Minibinder design against the ferric uptake regulation protein

This site on the bacterial ferric uptake regulation protein mixes two kinds of chemistry. Valine, leucine, proline and methionine side chains lie beside glutamines and an arginine, spread over helices and loops. A binder has to cover the nonpolar surface without leaving buried polar groups short of partners.

Target sequence: MSPDVVTMLRSAGIQPSVQRLAVAQYVLTTDAHPSADEVLASVQATMPMLSRATVYNTLNLFVEKGLLRQLVLAEGRTVFDPKLDPHHHFIDDDSGRIEDLPWDAVKVGDVRGLKGYEVREYMVVMRGRKLGGSRMQARPSPAAPVKKR

Starting minibinder: PPRNANALPVSELTPAEKRAREAMLRDSIHQGIREIAATPSRKIRAVMRALLRKLINLLEEVLQ

Here is the predicted structure of the unmutated complex.
């Protein structure tokens, strides 16, 4: 069961309001990695009077207070992620969806060995095709090519 | 480490902090009431009232 968004706002030192709770109920509980426009569309579906400015200011407040991460992906694609624990991401080229991967799913070489850099944080964003449930099965005979997905 | 009264349970607040939290919650509730009053759709008002109830519950914690 997800933590109560009222508790999340209070614990972060954010004064709750009806408008802030409406944004929080979607963006702090979703795994969709929405853009700001996608958050706006989702919240406006139930509260169409919410202005773009209110939603964007609320998202920025949540990032500032540590409830959300803002991720800038390739080609300037910016999304919001309420999962704060270290993790990696996989972008499925077919669907465009972004999935969380556990930190241990990927090993990155010796980052501290980079000469001339102080690395404060890093993460891996991978792009490809998700093969879930179909193409990881046993291969056909050598007489036929095996199609990799 | 800096004290963040907004993050503390009511039992840990000073009297001045309780008054400040009460004032902030009453302001948020009054604004929510005004927003509901300005909203023509019954369905949307019901969503707004459910959120407003969460604020009222927080105010009850401060008053009790």
């Amino acid at each position: 069961m997800s933590p109560d968004v009222v508790t999340m706002l209070r614990s972060a030192g954010i004064q709750p309001s009806v408008q802030r709770l409406a944004v929080a109920q979607y963006v702090l509980t979703t795994d969709a990695h929405p853009s700001a426009d996608e958050v706006l569309a989702s919240v406006q579906a139930t509260m169409p009077m919410l202005s773009r400015a209110t939603v964007y200011n609320t998202l920025n407040l949540f990032v500032e207070k540590g409830l959300l991460r803002q991720l800038v992906l390739a080609e300037g694609r910016t999304v919001f992620d309420p999962k704060l624990d270290p993790h990696h991401h996989f972008i499925d080229d077919d669907s465009g969806r972004i999935e969380d991967l556990p930190w241990d799913a990927v090993k990155v070489g010796d980052v501290r060995g980079l000469k001339g850099y102080e690395v404060r944080e890093y993460m891996v964003v991978m792009r490809g095709r998700k093969l879930g449930g179909s193409r990881m099965q046993a291969r056909p005979s050598p007489a036929a090519p095996v199609k990799k997905r | 480490p800096p004290r963040n009264a907004n993050a503390l349970p009511v039992s840990e607040l000073t009297p001045a902090e309780k008054r400040a939290r009460e004032a902030m919650l009453r302001d948020s509730i009054h604004q929510g009431i005004r927003e509901i009053a300005a909203t023509p759709s019954r369905k949307i008002r019901a969503v707004m009232r459910a959120l407003l109830r969460k604020l009222i519950n927080l105010l009850e914690e401060v008053l009790q």

The binder has 64 residues and meets the target with an N-terminal loop and two helices. All structures and binding changes here are computed predictions, not measurements. Each design is compared with the baseline, the best design up to that point. Mutations are always in the binder, and target residues are labelled as such.

1. N6->P + A7->P + M24->E. In the loop, N6 hydrogen-bonds to the backbone of target G13 and A7 rests on target S11, while M24 in helix 1 contacts target Q15. Once these mutations are introduced, the predicted interaction weakens. No reliable bound arrangement emerges. Consecutive prolines may restrict the loop, or glutamate may suit the site less than nonpolar methionine.

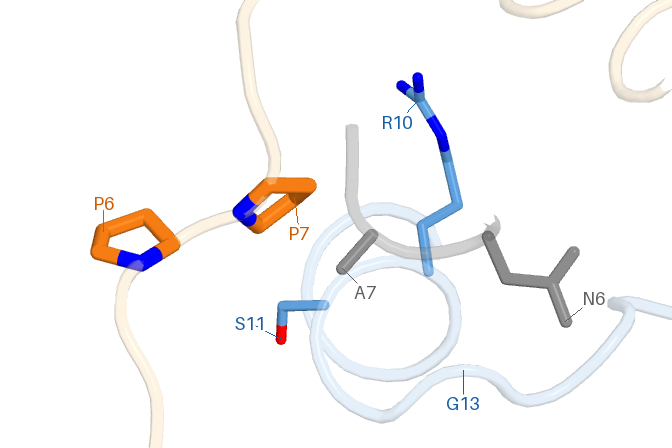
A7->P and N6->P near target R10, S11 and G13, with old side chains gray, new ones orange and target residues blue. Only one of the repeated predictions is pictured each time, with dashes for its possible hydrogen bonds; only those that persist from model to model count as bonds in the text.

2. P40->K + L58->A. P40, between the helices, has no stable target contact, and L58 in helix 2 lies against target V6 and P16. Predicted engagement is greatly reduced relative to the baseline, and the binder's placement is uncertain. Losing proline may loosen the turn, but that cannot be separated from the effect of shortening L58.

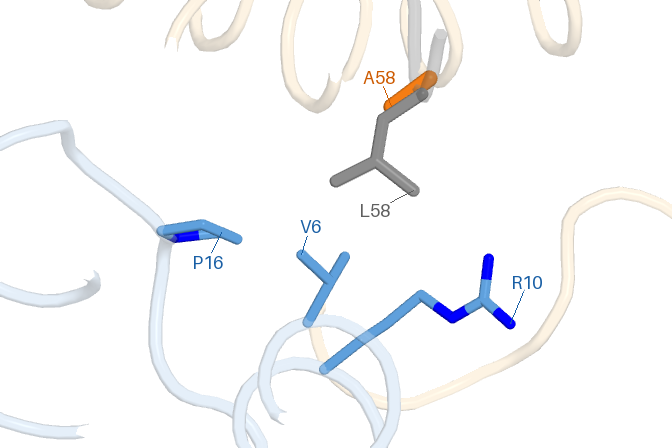
L58->A, overlaid on the baseline pose, near target V6, R10 and P16.

3. L51->T + L52->Y + E61->Q. Along helix 2, L51 covers target V18, L21 and A22, L52 touches target V18, and E61 forms a salt bridge with target R10. This combination is expected to worsen binding sharply. Its contacts cannot be assigned with confidence. It plausibly makes a nonpolar face too polar, and it also removes the salt bridge's negative charge.

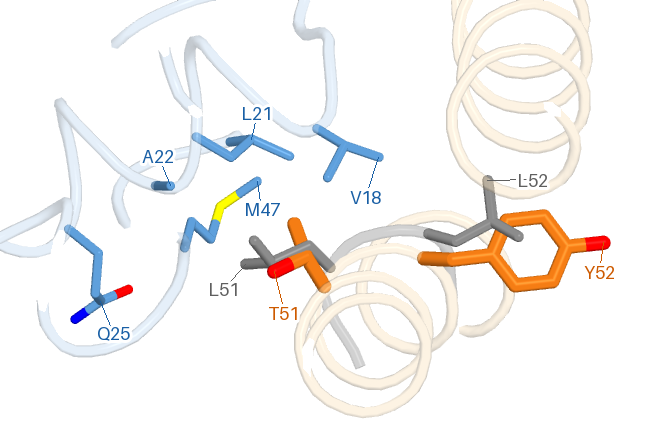
L51->T and L52->Y with target V18, L21, A22, Q25 and M47.

4. L52->W + K54->M. L52 sits against target V18, and K54 lies along target V6 and L21. The binder bearing this pair is predicted to stick far less well than the baseline, and it finds no dependable pose. Tryptophan may be too bulky here, or the lysine's charge may matter.

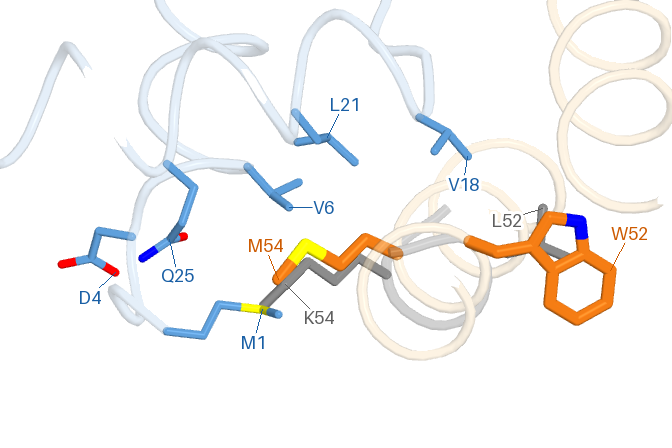
K54->M and L52->W with target D4, V6, V18, L21 and Q25.

5. I44->M + L55->Y. Early in helix 2, I44 touches target P48, and farther along L55 nestles against target P16, S17 and L21. With both mutations in place, the modelled interaction weakens greatly. The new geometry is unresolved, but tyrosine's ring and hydroxyl may fit poorly in a space that suits leucine.

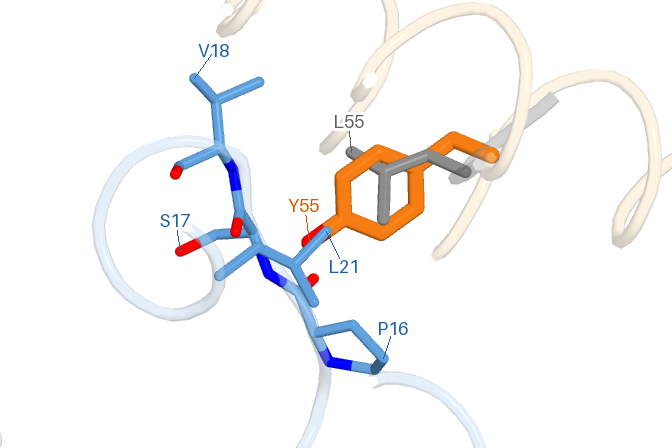
L55->Y, overlaid on the baseline pose, beside target P16, S17, V18 and L21.

6. M48->V + L58->W. M48 in helix 2 meets target M47 and M49, and L58 meets target V6 and P16. Computed engagement is reduced relative to the baseline, with no trustworthy picture of the complex. Valine may be too short to reach the methionines, and tryptophan may crowd its neighbours.

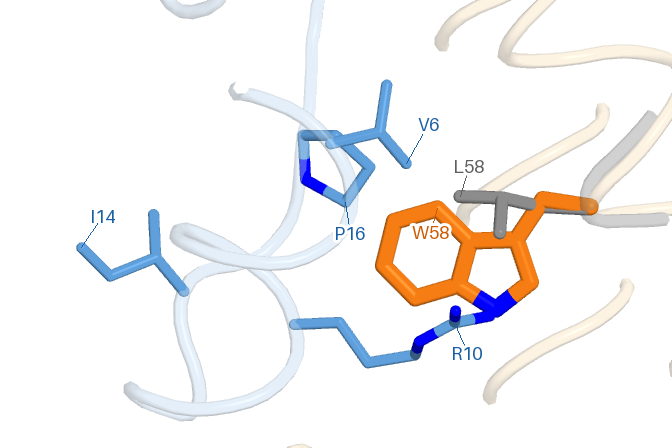
L58->W beside target V6, R10, I14 and P16.

7. L25->N + L55->G. L25 in helix 1 only grazes target Q15, whereas L55 contacts target P16, S17 and L21. This pair is predicted to make binding much worse. No clear pose is available to inspect. Glycine removes the side chain and tends to destabilize helices, either of which could contribute.

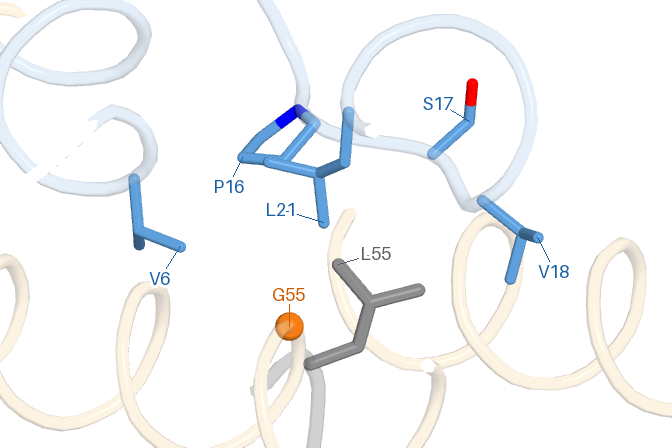
L55->G, superimposed on the baseline pose, with target V6, P16, S17, V18 and L21.

8. A7->K + L55->A. A7 touches target S11, and L55 occupies the patch around target P16 and L21. This binder is expected to hold the target far more weakly than the baseline, and its position is unsettled. Alanine suits a helix, so lost nonpolar packing is a plausible cause, although a lysine near target R10 could also be unfavorable.

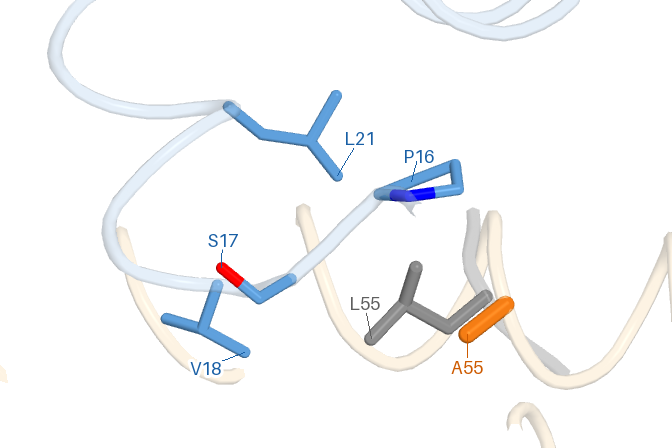
L55->A, superimposed on the baseline pose, with target P16, S17, V18 and L21.

9. A7->N + L58->I + E61->W. A7 contacts target S11, L58 contacts target V6 and P16, and E61 pairs with target R10. Once all three change, the predicted interaction becomes much weaker. There are no dependable contacts to explain this. A beta-branched residue and a large ring one turn apart might disturb the end of helix 2.

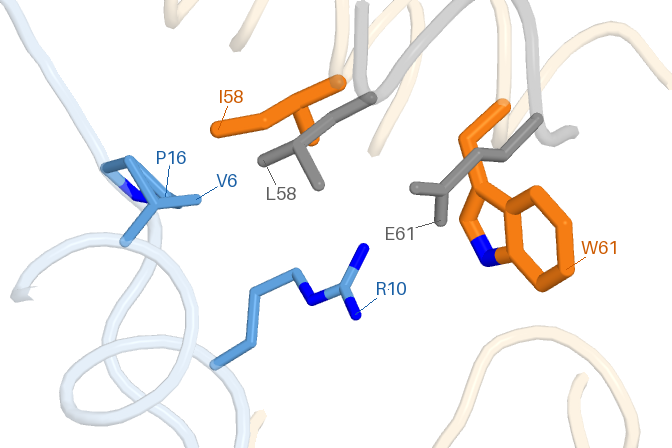
L58->I and E61->W near target V6, R10 and P16.

10. H30->D + I44->T. H30 in helix 1 has no lasting target contact, and I44 leans on target P48. Predicted engagement is greatly improved, and this design becomes the baseline. T44 hydrogen-bonds to the backbone of target T46 and packs against target M47, while D30 stays off the interface. The N6 hydrogen bond to target G13 and the E61 salt bridge are lost. Threonine may suit this spot by offering both a hydroxyl and a methyl group, though an indirect contribution from D30 is possible.

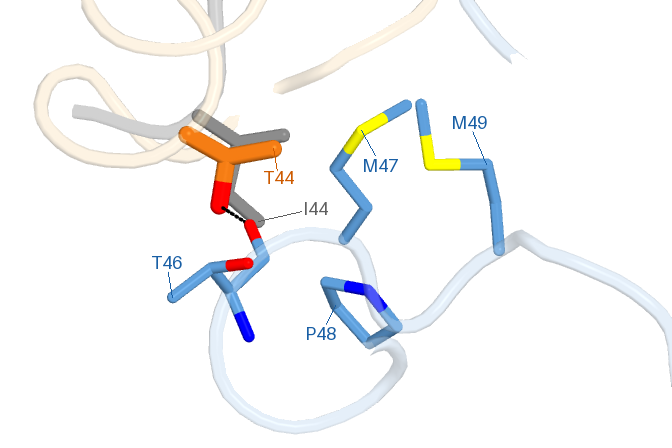
I44->T beside target T46, M47, P48 and M49.

11. A7->D + L55->D + L58->W. A7 now brushes target R10, S11 and G13. Both leucines touch target P16, with L55 also on target S17 and L21 and L58 on target V6. This set is expected to worsen binding severely, and it yields no convincing pose. Burying aspartate's charge against a largely nonpolar patch is probably costly, whatever the other mutations add.

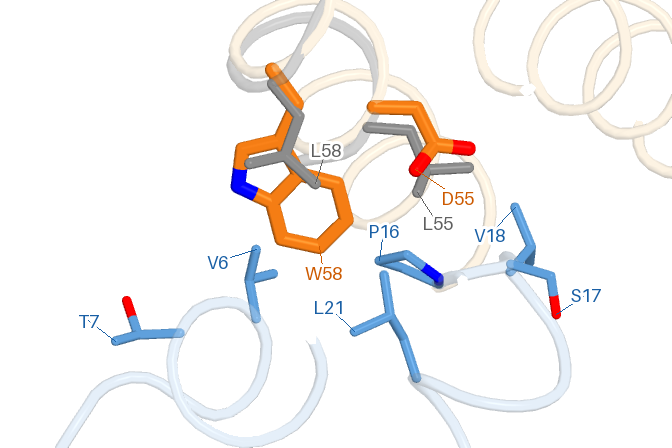
L55->D and L58->W, overlaid on the baseline pose, near target V6, P16, S17 and L21.

12. R21->K + L55->A. R21 in helix 1 makes marginal contact with target R10, and L55 sits against target P16, S17 and L21. The binder bearing both is predicted to stick far worse than the baseline. Its placement is unreliable. L55->A also appears in design 8 with a different partner, which points to the missing leucine without isolating it.

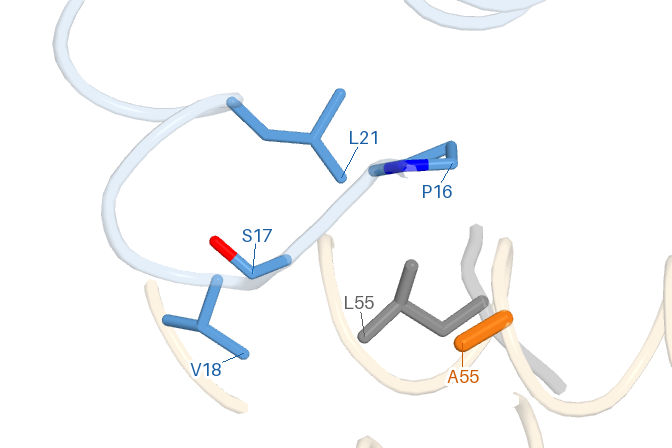
L55->A, placed on the baseline pose, beside target P16, S17, V18 and L21.

13. N4->W + S28->G. Loop residue N4 skims target A12 and G13, and S28 in helix 1 hydrogen-bonds to the backbone of target P16. Once these are replaced, the computed interaction weakens greatly. Neither W4 nor G28 keeps a stable target contact. Losing the serine hydroxyl and loosening the helix are likely costs, though W4 may share responsibility.

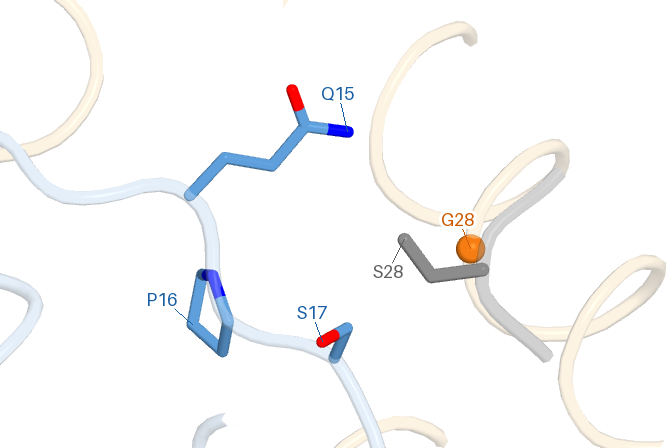
S28->G beside target Q15, P16 and S17.

14. N6->G + N57->D + L58->A. N6 rests on target G13, N57 in helix 2 has no stable target contact, and L58 touches target V6 and P16. Predicted engagement improves, and all three mutations are carried into the new baseline. The G6 backbone hydrogen-bonds to target R10, D57 remains off the interface, and A58 scarcely reaches target V6. Elsewhere, R21 gains packing with target R10, T44 with target M49, and V47 with target T46, while T44 loses its hydrogen bond and K54 its packing against target V6. Such scattered changes suggest that smaller side chains let the binder settle differently. L58->A is therefore acceptable in this setting, despite design 2.

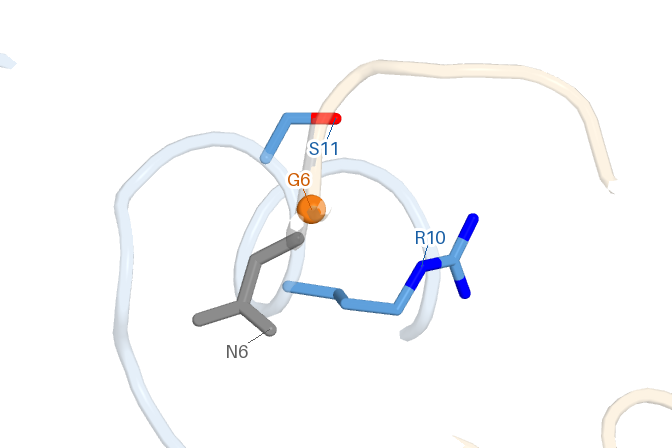
N6->G near target R10 and S11, with the previous binder laid onto the new pose.

15. G6->S + L25->K + L51->V. G6 bonds through its backbone to target R10, L25 grazes target P16, and L51 covers target V18, L21 and A22. This trio is expected to make binding much worse, and the resulting contacts are uncertain. Like threonine in design 3, valine is short and beta-branched, so it may fail to fill leucine's place.

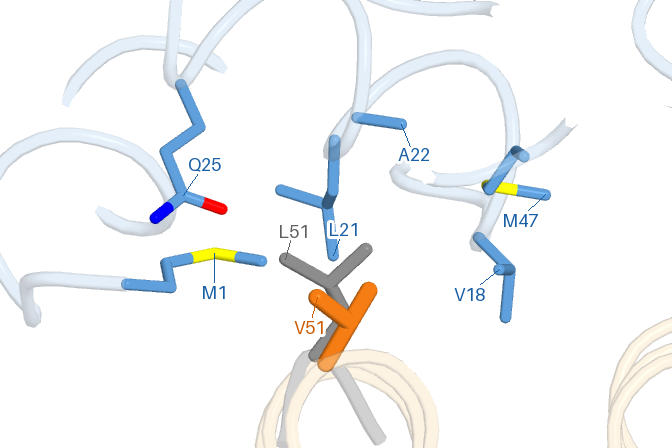
L51->V with target V18, L21, A22, Q25 and M47.

16. M48->F + A58->K. M48 lies among target V18, M47 and M49, and A58 just reaches target V6. This binder is predicted to stick far less well than the baseline. F48 keeps target V18 and M47 but loses target M49. K58 touches target V6, forms a salt bridge with target D4 and hydrogen-bonds to target T7, but it approaches the positive target R10. E35 and T44 also gain hydrogen bonds, to target Q19 and T46 respectively. These gains do not explain the outcome; charge repulsion or the rigid ring's poorer fit may outweigh them.

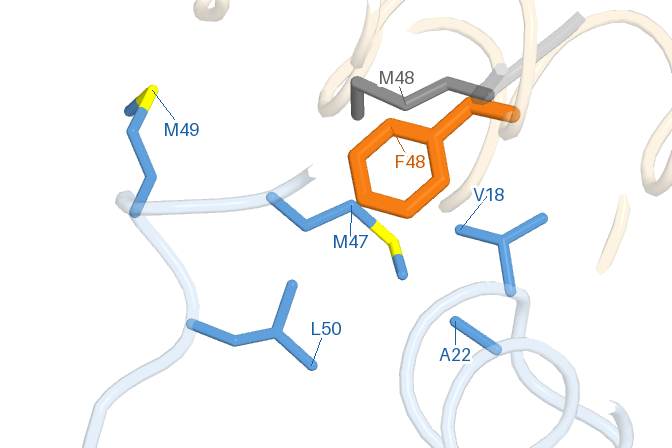
M48->F among target V18, A22, M47, M49 and L50.

17. G6->N + I29->V + D57->N. G6 makes its backbone hydrogen bond to target R10, while I29 in helix 1 and D57 have no consistent target contact. With these mutations, the predicted interaction persists about unchanged, and the baseline stays. N6 keeps the backbone bond and adds packing against target R10 and S11, while V29 and N57 remain uninvolved. Two mutations from design 14 are reversed at little apparent cost, which hints that L58->A matters most there, although I29->V clouds the comparison.

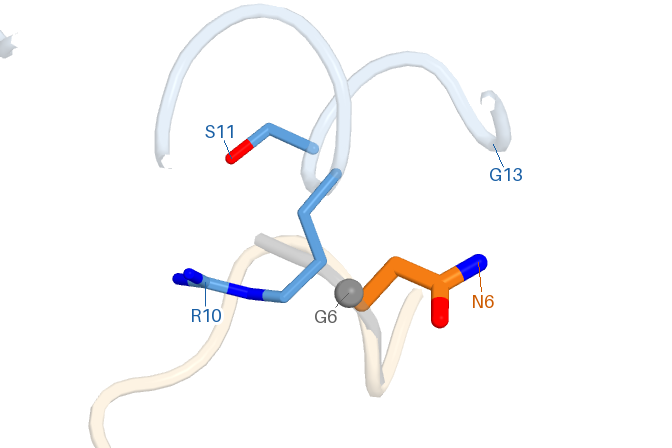
G6->N near target R10, S11 and G13.

18. R21->A + E35->K + K54->Q. R21 packs against target R10 despite their like charges, E35 in helix 1 touches target Q19, and K54 lightly contacts target V5, V6 and Q25. Modelled engagement is greatly reduced relative to the baseline. A21 hardly reaches target R10, K35 still meets target Q19, and Q54 hydrogen-bonds to target Q25. The hydrogen bonds from N4 to target S11 and from G6 to target R10 disappear. Lost packing and a less anchored loop may cost more than relieving the repulsion gains.

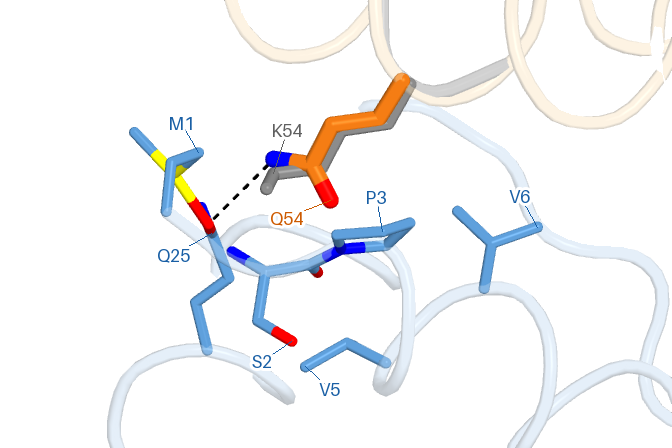
K54->Q near target P3, V5, V6 and Q25.

The best design overall is design 14. It carries N6->G + H30->D + I44->T + N57->D + L58->A and is predicted to bind far better than the start, with a confidently modelled interface.

Final sequence: PPRNAGALPVSELTPAEKRAREAMLRDSIDQGIREIAATPSRKTRAVMRALLRKLIDALEEVLQ

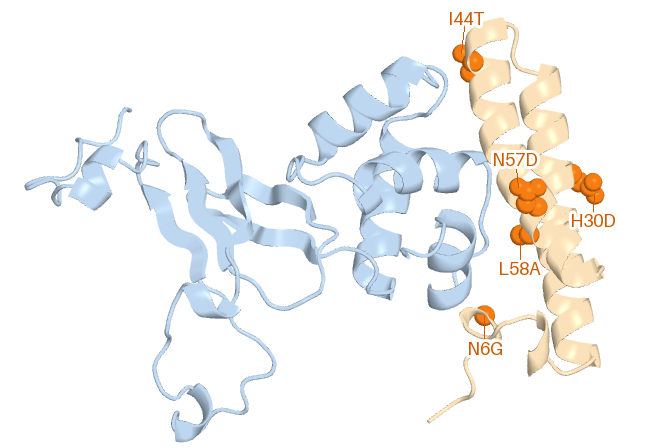
The whole final complex, with the target pale blue, the binder pale orange and side chains that differ from the start as orange spheres.

The predictions favor a nonpolar face on helix 2 built from medium-sized side chains. L51 covers target V18, L21 and A22, L52 meets target V18, L55 meets target P16 and L21, and flexible M48 reaches target V18, M47 and M49. Every design that replaces L55, whether with a smaller, aromatic or charged residue, has much weaker predicted binding. Beside this face, the compact T44 and V47 cover target T46, M47 and M49, and a small alanine suffices at binder position 58.

Around that core, the predictions favor polar anchors. S28 hydrogen-bonds to target Q15 and the backbone of target P16, D27 to target Q15, and loop residues N4 and G6 to target S11 and R10 respectively. Binder position 6 works through its backbone and also accepts asparagine. The long side chains of R21, M24 and E35 add packing from helix 1.

The predictions disfavor aromatic rings at binder positions 48, 52, 55 and 58, short beta-branched residues at 48 and 51, glycine at 28 and 55, and prolines at 6 and 7. All of these are tested alongside other mutations, so each preference is an inference. An added salt bridge or hydrogen bond is not enough to signal better predicted binding at this site.